Q: What is the target, and where does the binder sit?

A: It is the protein component of ribonuclease P, the enzyme that trims precursor tRNA. The site spans helices, strands and loops, with aromatic and aliphatic side chains among many lysines.

Q: Here is the target sequence: MLSKQFKLDLRSDKNFFYNCKKKHLQEFSVFYKKHTKDGLKIAIIVPKKTVKLATDRNRIKRIFYSVIEKLPEGIKNKNINVVIVVNKADIKEKDLNLIKTIEGSLVEITV

And here is the starting design, a helical minibinder of 75 residues: QKKKKKAFKKVIDKLFSKLLEEEGDEDAIALFAMAILAFENGDDKEVIKYLRSLSKVVPGDLSKYIEELLEILNQ

Folding the sequences together gives this model.
């Protein structure tokens, strides 16, 4: 479970997807929008159509949460709202290239 | 095609507001987000695919907004 301090509530921004910046990668898509306070907020969506088993969806969410929680404090303190939509079912916890891609994407959008 | 983009964006705003009011399913939010991404990329086939999938998971009163979006794409 992602720590509450990082959990995004989309009800706070009814125009989020209309005005956000977007990055489309093979493994996931990133929708992001800068905010004025409260640091980094993230929602990870693993669609049922992409990943059919609930246990797999939860495992994939935990991979993203683990990367986010290990980010440097300078990144975690950036005021940005992020939605990640997962595009692939084949996501593994020991895939170092995937981990690097998640980290790199989150660092890049906070610059 | 500026008129088409404007019309699409107006209906998109209405649909998203309604999705949030009904505490929209995560899957509905994802389909909505991917439809917008496809529309910005000019990929009308993908937009139609995501919108039709979205219509299967939203309440019936939201279907009218999705049909309006599909009609705009067909212009």
């Amino acid at each position: 479970m992602l720590s509450k301090q990082f959990k995004l509530d989309l009800r706070s921004d009814k125009n989020f997807f209309y005005n956000c910046k977007k990055k489309h990668l093979q493994e996931f898509s990133v929708f992001y929008k800068k905010h004025t306070k409260d640091g980094l907020k993230i929602a990870i969506i693993v669609p049922k159509k992409t990943v059919k088993l609930a246990t797999d969806r939860n495992r994939i969410k935990r991979i993203f949460y683990s990367v986010i929680e290990k980010l440097p404090e300078g990144i975690k303190n950036k005021n940005i709202n992020v939605v990640i939509v997962v595009n692939k079912a084949d996501i593994k916890e020991k895939d170092l290239n995937l981990i690097k891609t998640i980290e790199g994407s989150l660092v890049e959008i906070t610059v | 095609q500026k008129k088409k983009k404007k019309a699409f964006k107006k209906v998109i705003d209405k649909l998203f507001s309604k999705l949030l009011e009904e505490e929209g399913d995560e899957d509905a939010i994802a389909l909505f987000a991917m439809a917008i991404l496809a529309f910005e990329n000019g990929d009308d086939k993908e937009v139609i695919k995501y919108l039709r999938s979205l219509s299967k998971v939203v309440p019936g009163d939201l279907s009218k907004y999705i049909e309006e979006l599909l009609e705009i794409l067909n212009q």

How are replacements in the binder judged?

A: All structures and binding effects are modelled in silico, not measured. Each variant is built on the best design so far and compared with it.

Q: What happens with Asp13 to His, Phe16 to Trp and Phe32 to Asp?

A: The variant underperforms in silico. In helix 1, His13 and Trp16 both touch target Phe17 and form hydrogen bonds to the target's backbone. In helix 2, however, position 32 loses Phe17, and binder Ile29 loses target Phe17 and Ile45. Those lost nonpolar contacts may outweigh the additions.

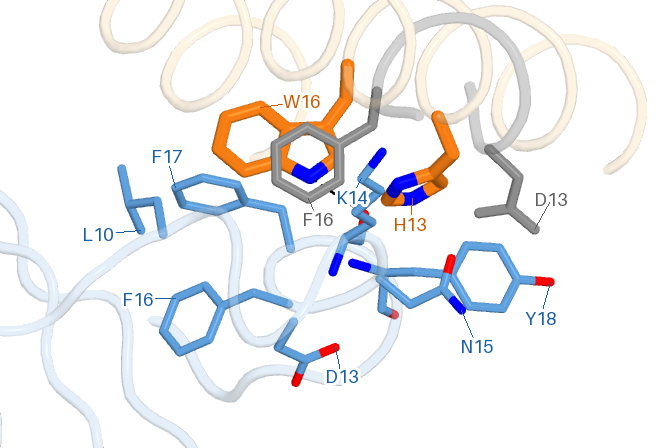
Phe16 to Trp and Asp13 to His near target Phe17 and Tyr18, with old side chains gray, new ones orange and target residues blue. The close-ups each come from a single predicted structure, whose polar contacts are dashed; only those that persist from model to model count as bonds in the text.

Q: And Phe16 to Arg alone?

A: That gives a predicted loss. Arginine hydrogen-bonds to target Asn15 and the Lys14 backbone and touches Tyr18, but gives up Phe17, as does binder Ile36. The polar bonds apparently fail to repay the lost packing.

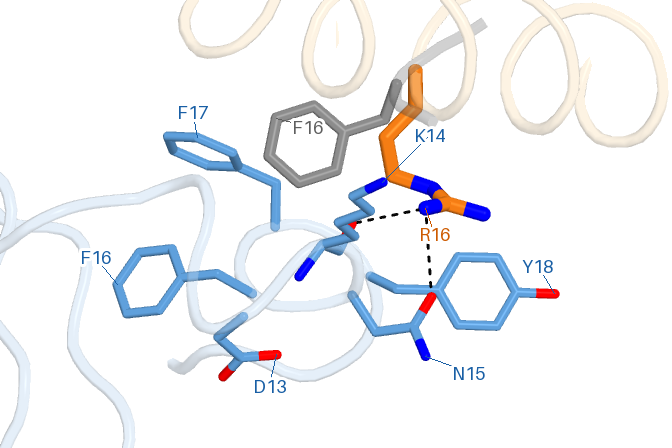
Phe16 to Arg beside target Lys14, Asn15, Phe17 and Tyr18.

Q: What about Glu26 to Tyr, Phe32 to Trp and Leu37 to Tyr?

A: The predicted loss is large. These helix 2 positions originally supply a salt bridge to target Lys61 and packing against Phe17 and Phe31, among others. The variant cannot be placed reliably, so its contacts are unknown.

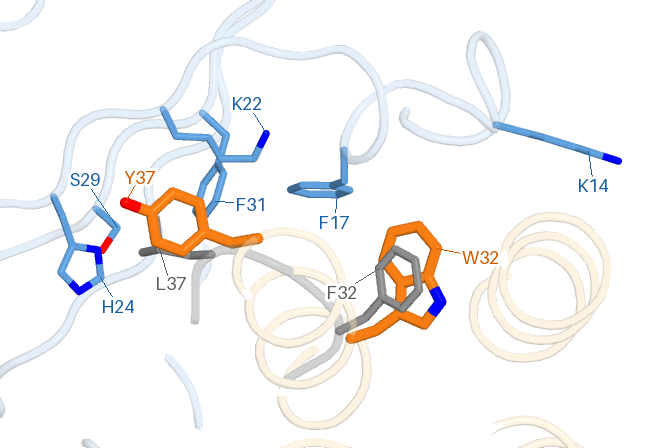
Leu37 to Tyr and Phe32 to Trp, with target Phe17, Lys22, His24 and Phe31.

Q: How does Ile36 to Val fare?

A: It comes out about level in silico. The shorter side chain trades target Phe17 for Tyr18, one aromatic neighbour for another. The starting design stays.

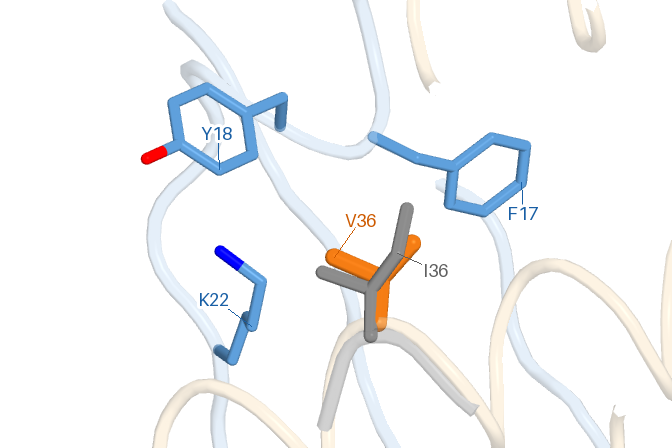
Ile36 to Val near target Phe17 and Tyr18.

Q: What of Asp13 to Asn, Phe16 to Arg and Leu31 to Asp?

A: Together they bring a predicted gain, making this the best design so far. Asp31 forms a salt bridge with target Lys49, where leucine had no stable partner. Arg16 hydrogen-bonds to target Asn15, Asn13 makes no lasting contact, and binder Glu21 now pairs with target Lys14. Since Arg16 alone underperforms, the new charge pairs are a plausible explanation, though neither is isolated.

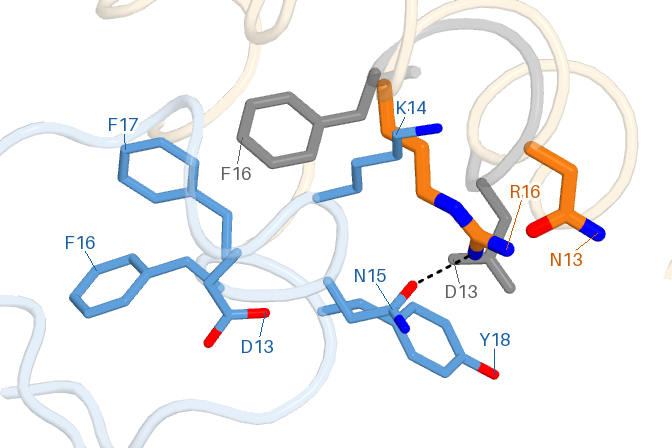
Phe16 to Arg and Asp13 to Asn, with target Lys14, Asn15 and Tyr18.

Q: And Arg16 to Asn, Ala33 to Met and Glu40 to Tyr?

A: This combination underperforms in silico. Asn16 swaps target Asn15 for Phe17 and the Lys14 backbone. Met33 reaches target Val83, but binder Ala30 loses target Val85. Tyr40 still touches target Lys22 without glutamate's salt bridge, which may be part of the cost.

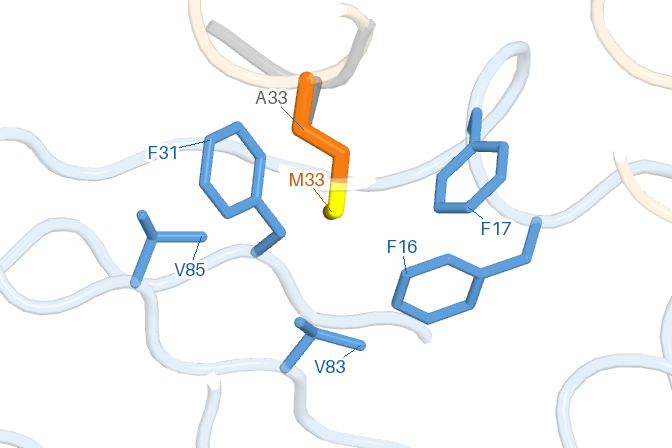
Ala33 to Met among target Phe17, Phe31, Val83 and Val85.

Q: What does Phe32 to Tyr do?

A: It outperforms the best design so far in silico and is kept. Either ring rests on target Phe17, and the hydroxyl shows no bond to the target. Binder Lys9 and Arg16 pick up target Tyr18 and Lys14 respectively, so the benefit may be indirect.

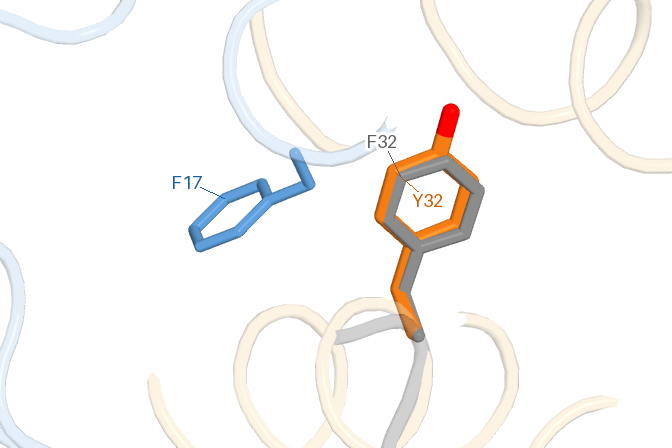
Phe32 to Tyr beside target Phe17.

Q: And Met34 to Val?

A: A predicted loss follows. Methionine extends from helix 2 to Phe31 and Val85 on the target's strands. Valine only grazes them, suggesting that this position needs reach.

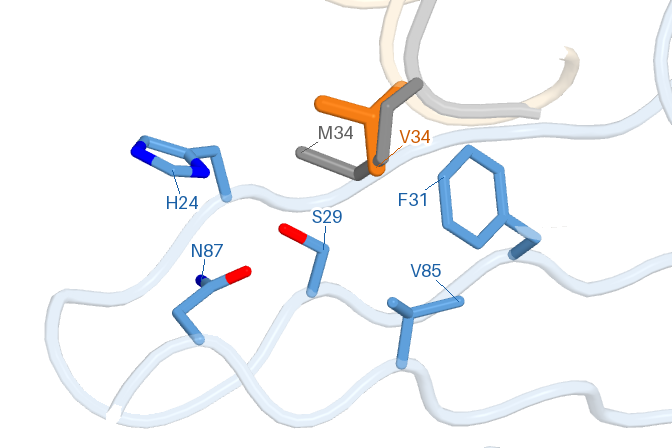
Met34 to Val, with target Ser29, Phe31 and Val85.

Q: How about Leu20 to Ile?

A: This is a predicted gain, and it is carried forward. Isoleucine keeps leucine's contacts with target Lys14 and Phe17 and adds Leu10, so its branching probably fits better. Target Ile45 also exchanges binder Ile29 for Glu26 and Ala30.

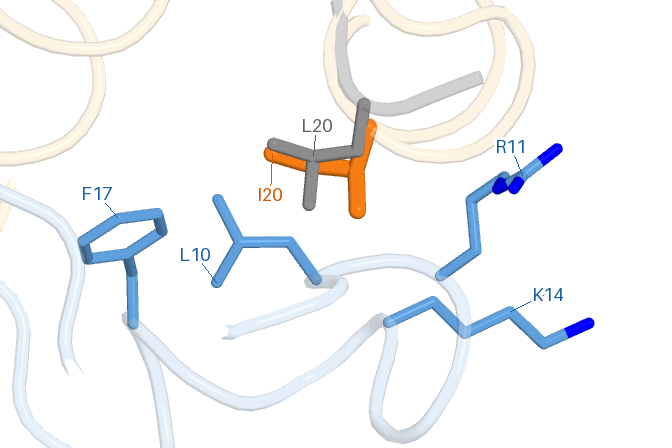
Leu20 to Ile near target Leu10, Lys14 and Phe17.

Q: What comes of Arg16 to Gln?

A: The prediction hardly moves, and arginine stays. Both touch target Lys14 and hydrogen-bond to Asn15, so the positive charge seems dispensable.

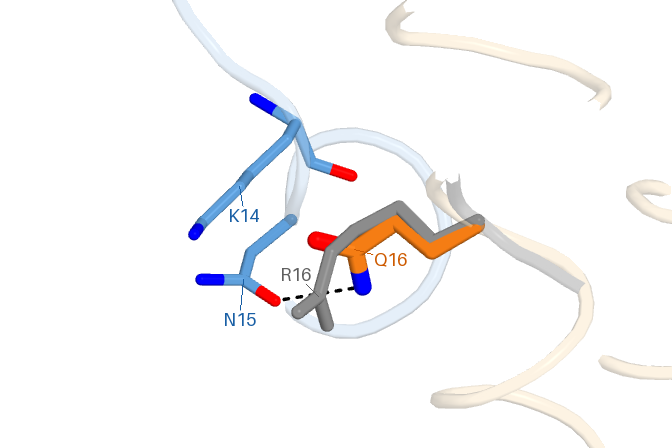
Arg16 to Gln beside target Lys14 and Asn15.

Q: And Ser17 to His?

A: It is essentially neutral in silico and is not adopted. Neither side chain engages the target steadily from this spot on helix 1.

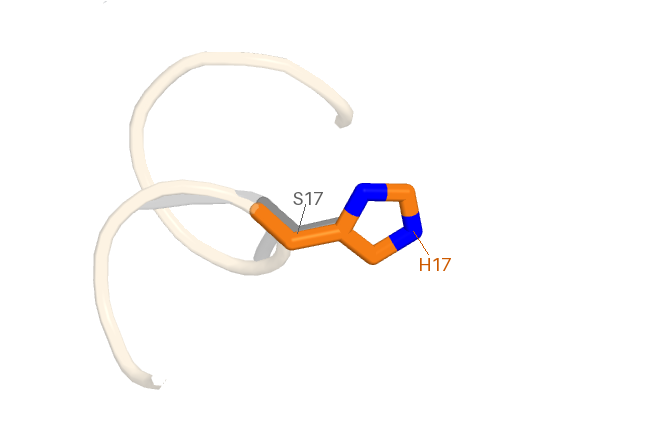
Ser17 to His, with no target residue near enough to draw.

Q: What about Lys5 to Arg?

A: It underperforms by a wide margin in silico. Lysine, early in helix 1, only brushes target Tyr18, and arginine holds no contact. Binder Glu21 and Glu23 lose packing on target Lys14 and Arg11, but other contacts appear, and these shifts do not readily explain so large a drop.

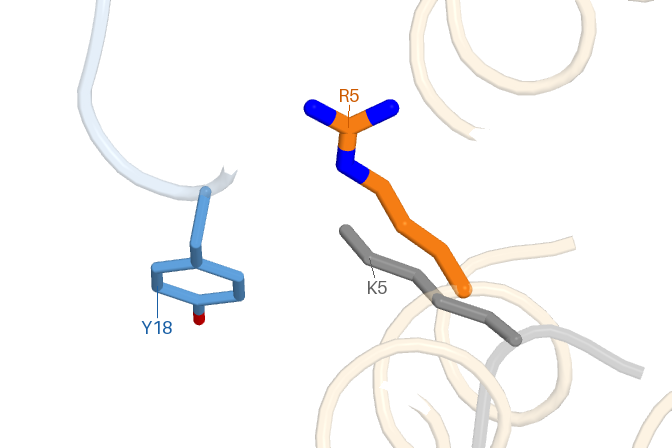
Lys5 to Arg, with target Tyr18.

Q: How does Ile36 to Val fare in the present design?

A: Here it produces a predicted loss. Ile36 now touches both target Phe17 and Tyr18, and valine keeps only Tyr18. What was an exchange earlier is now a subtraction, which likely explains the difference.

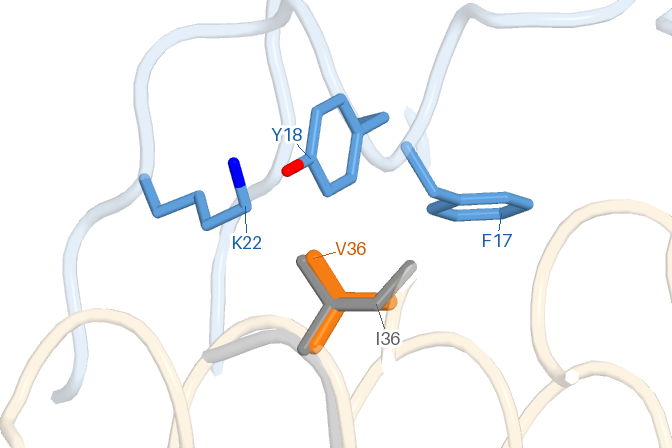
Ile36 to Val, with target Phe17, Tyr18 and Lys22.

Q: And Asn41 to Arg?

A: The two designs roughly tie in silico, so asparagine remains. Arginine reaches target His24 where asparagine had no steady partner, but that contact seems to add little.

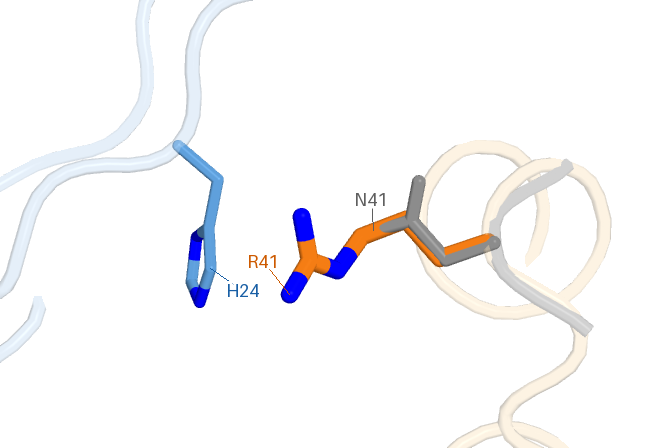
Asn41 to Arg near target His24.

Q: What happens with Glu23 to Asp, Ile36 to Ala and Leu37 to Val?

A: There is a large predicted loss. In the binder's loop, Asp23 loses glutamate's salt bridge to target Arg11. Ala36 loses target Phe17, and Val37 loses target His24. All three side chains are shorter, so lost reach is a likely cause, though their shares cannot be separated.

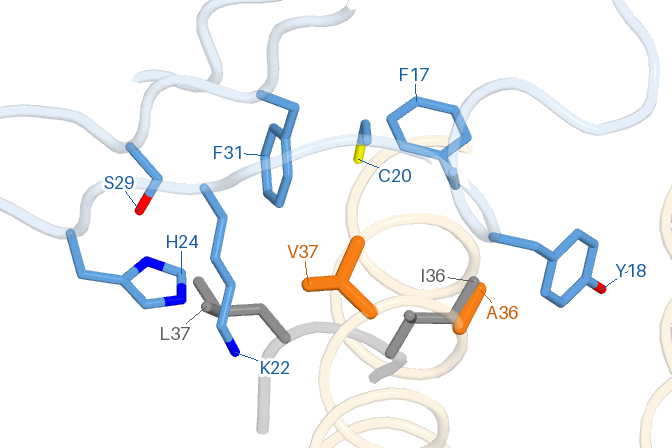
Leu37 to Val and Ile36 to Ala, with target Phe17, Tyr18, His24 and Phe31.

Q: And Lys10 to Asp?

A: Predicted binding is about unchanged, and lysine is retained. Neither residue has a stable target contact, which may be why reversing this helix 1 charge matters little.

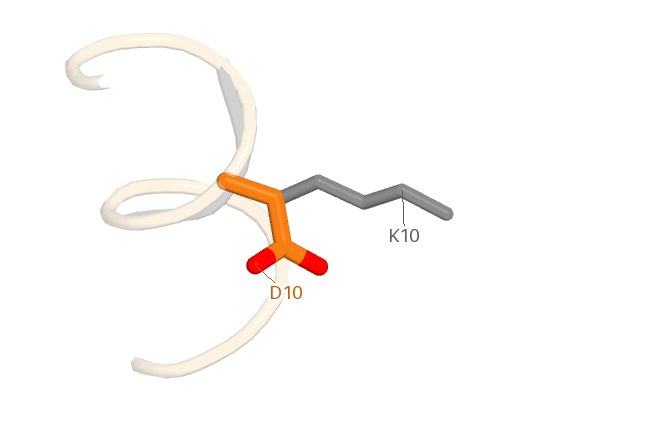
Lys10 to Asp, with no target residue within drawing range.

Q: What of Glu21 to Leu, Glu26 to Tyr and Ala33 to Gly?

A: The variant underperforms heavily in silico. The salt bridges to target Lys14 and Lys61 disappear, although Tyr26 still touches target Ile45. Gly33 scarcely reaches target Phe17 and Phe31, where alanine sat against both, and glycine can also destabilize a helix. Any of these could contribute.

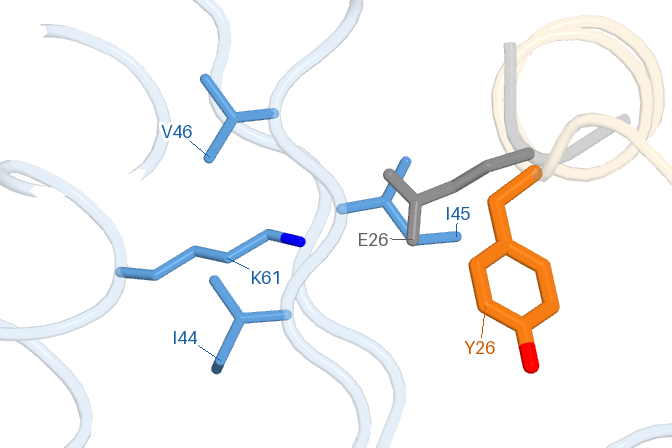
Glu26 to Tyr near target Ile45 and Lys61.

Q: Which design is best overall?

A: The one carrying Asp13 to Asn, Phe16 to Arg, Leu20 to Ile, Leu31 to Asp and Phe32 to Tyr. It far outperforms the start in silico, with a confidently predicted interface.

Its sequence is: QKKKKKAFKKVINKLRSKLIEEEGDEDAIADYAMAILAFENGDDKEVIKYLRSLSKVVPGDLSKYIEELLEILNQ

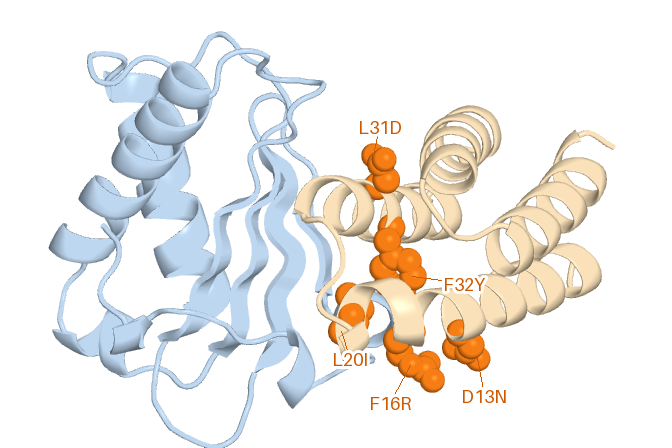
The whole final complex, with the target pale blue, the binder pale orange and side chains that differ from the start as orange spheres.

Q: So what does this target want from a binder?

A: The predictions favor nonpolar packing, mostly from helix 2, bordered by acidic residues. Binder Ile20, Ile29, Tyr32, Ala33 and Ile36 gather around target Phe17, while binder Ala30, Met34 and Leu37 cover the target's strands. Single replacements support isoleucine at 20 and 36, tyrosine at 32 and the long methionine at 34.

Around them, binder Glu21, Glu23, Glu26, Asp31 and Glu40 pair with target Lys14, Arg11, Lys61, Lys49 and Lys22 respectively, though these positions only ever change in combinations. In this setting, binder position 16 accepts arginine or glutamine as a partner for target Asn15.

The predictions argue against shortening the packing side chains, trading the acids for uncharged bulk, or putting arginine at binder position 5.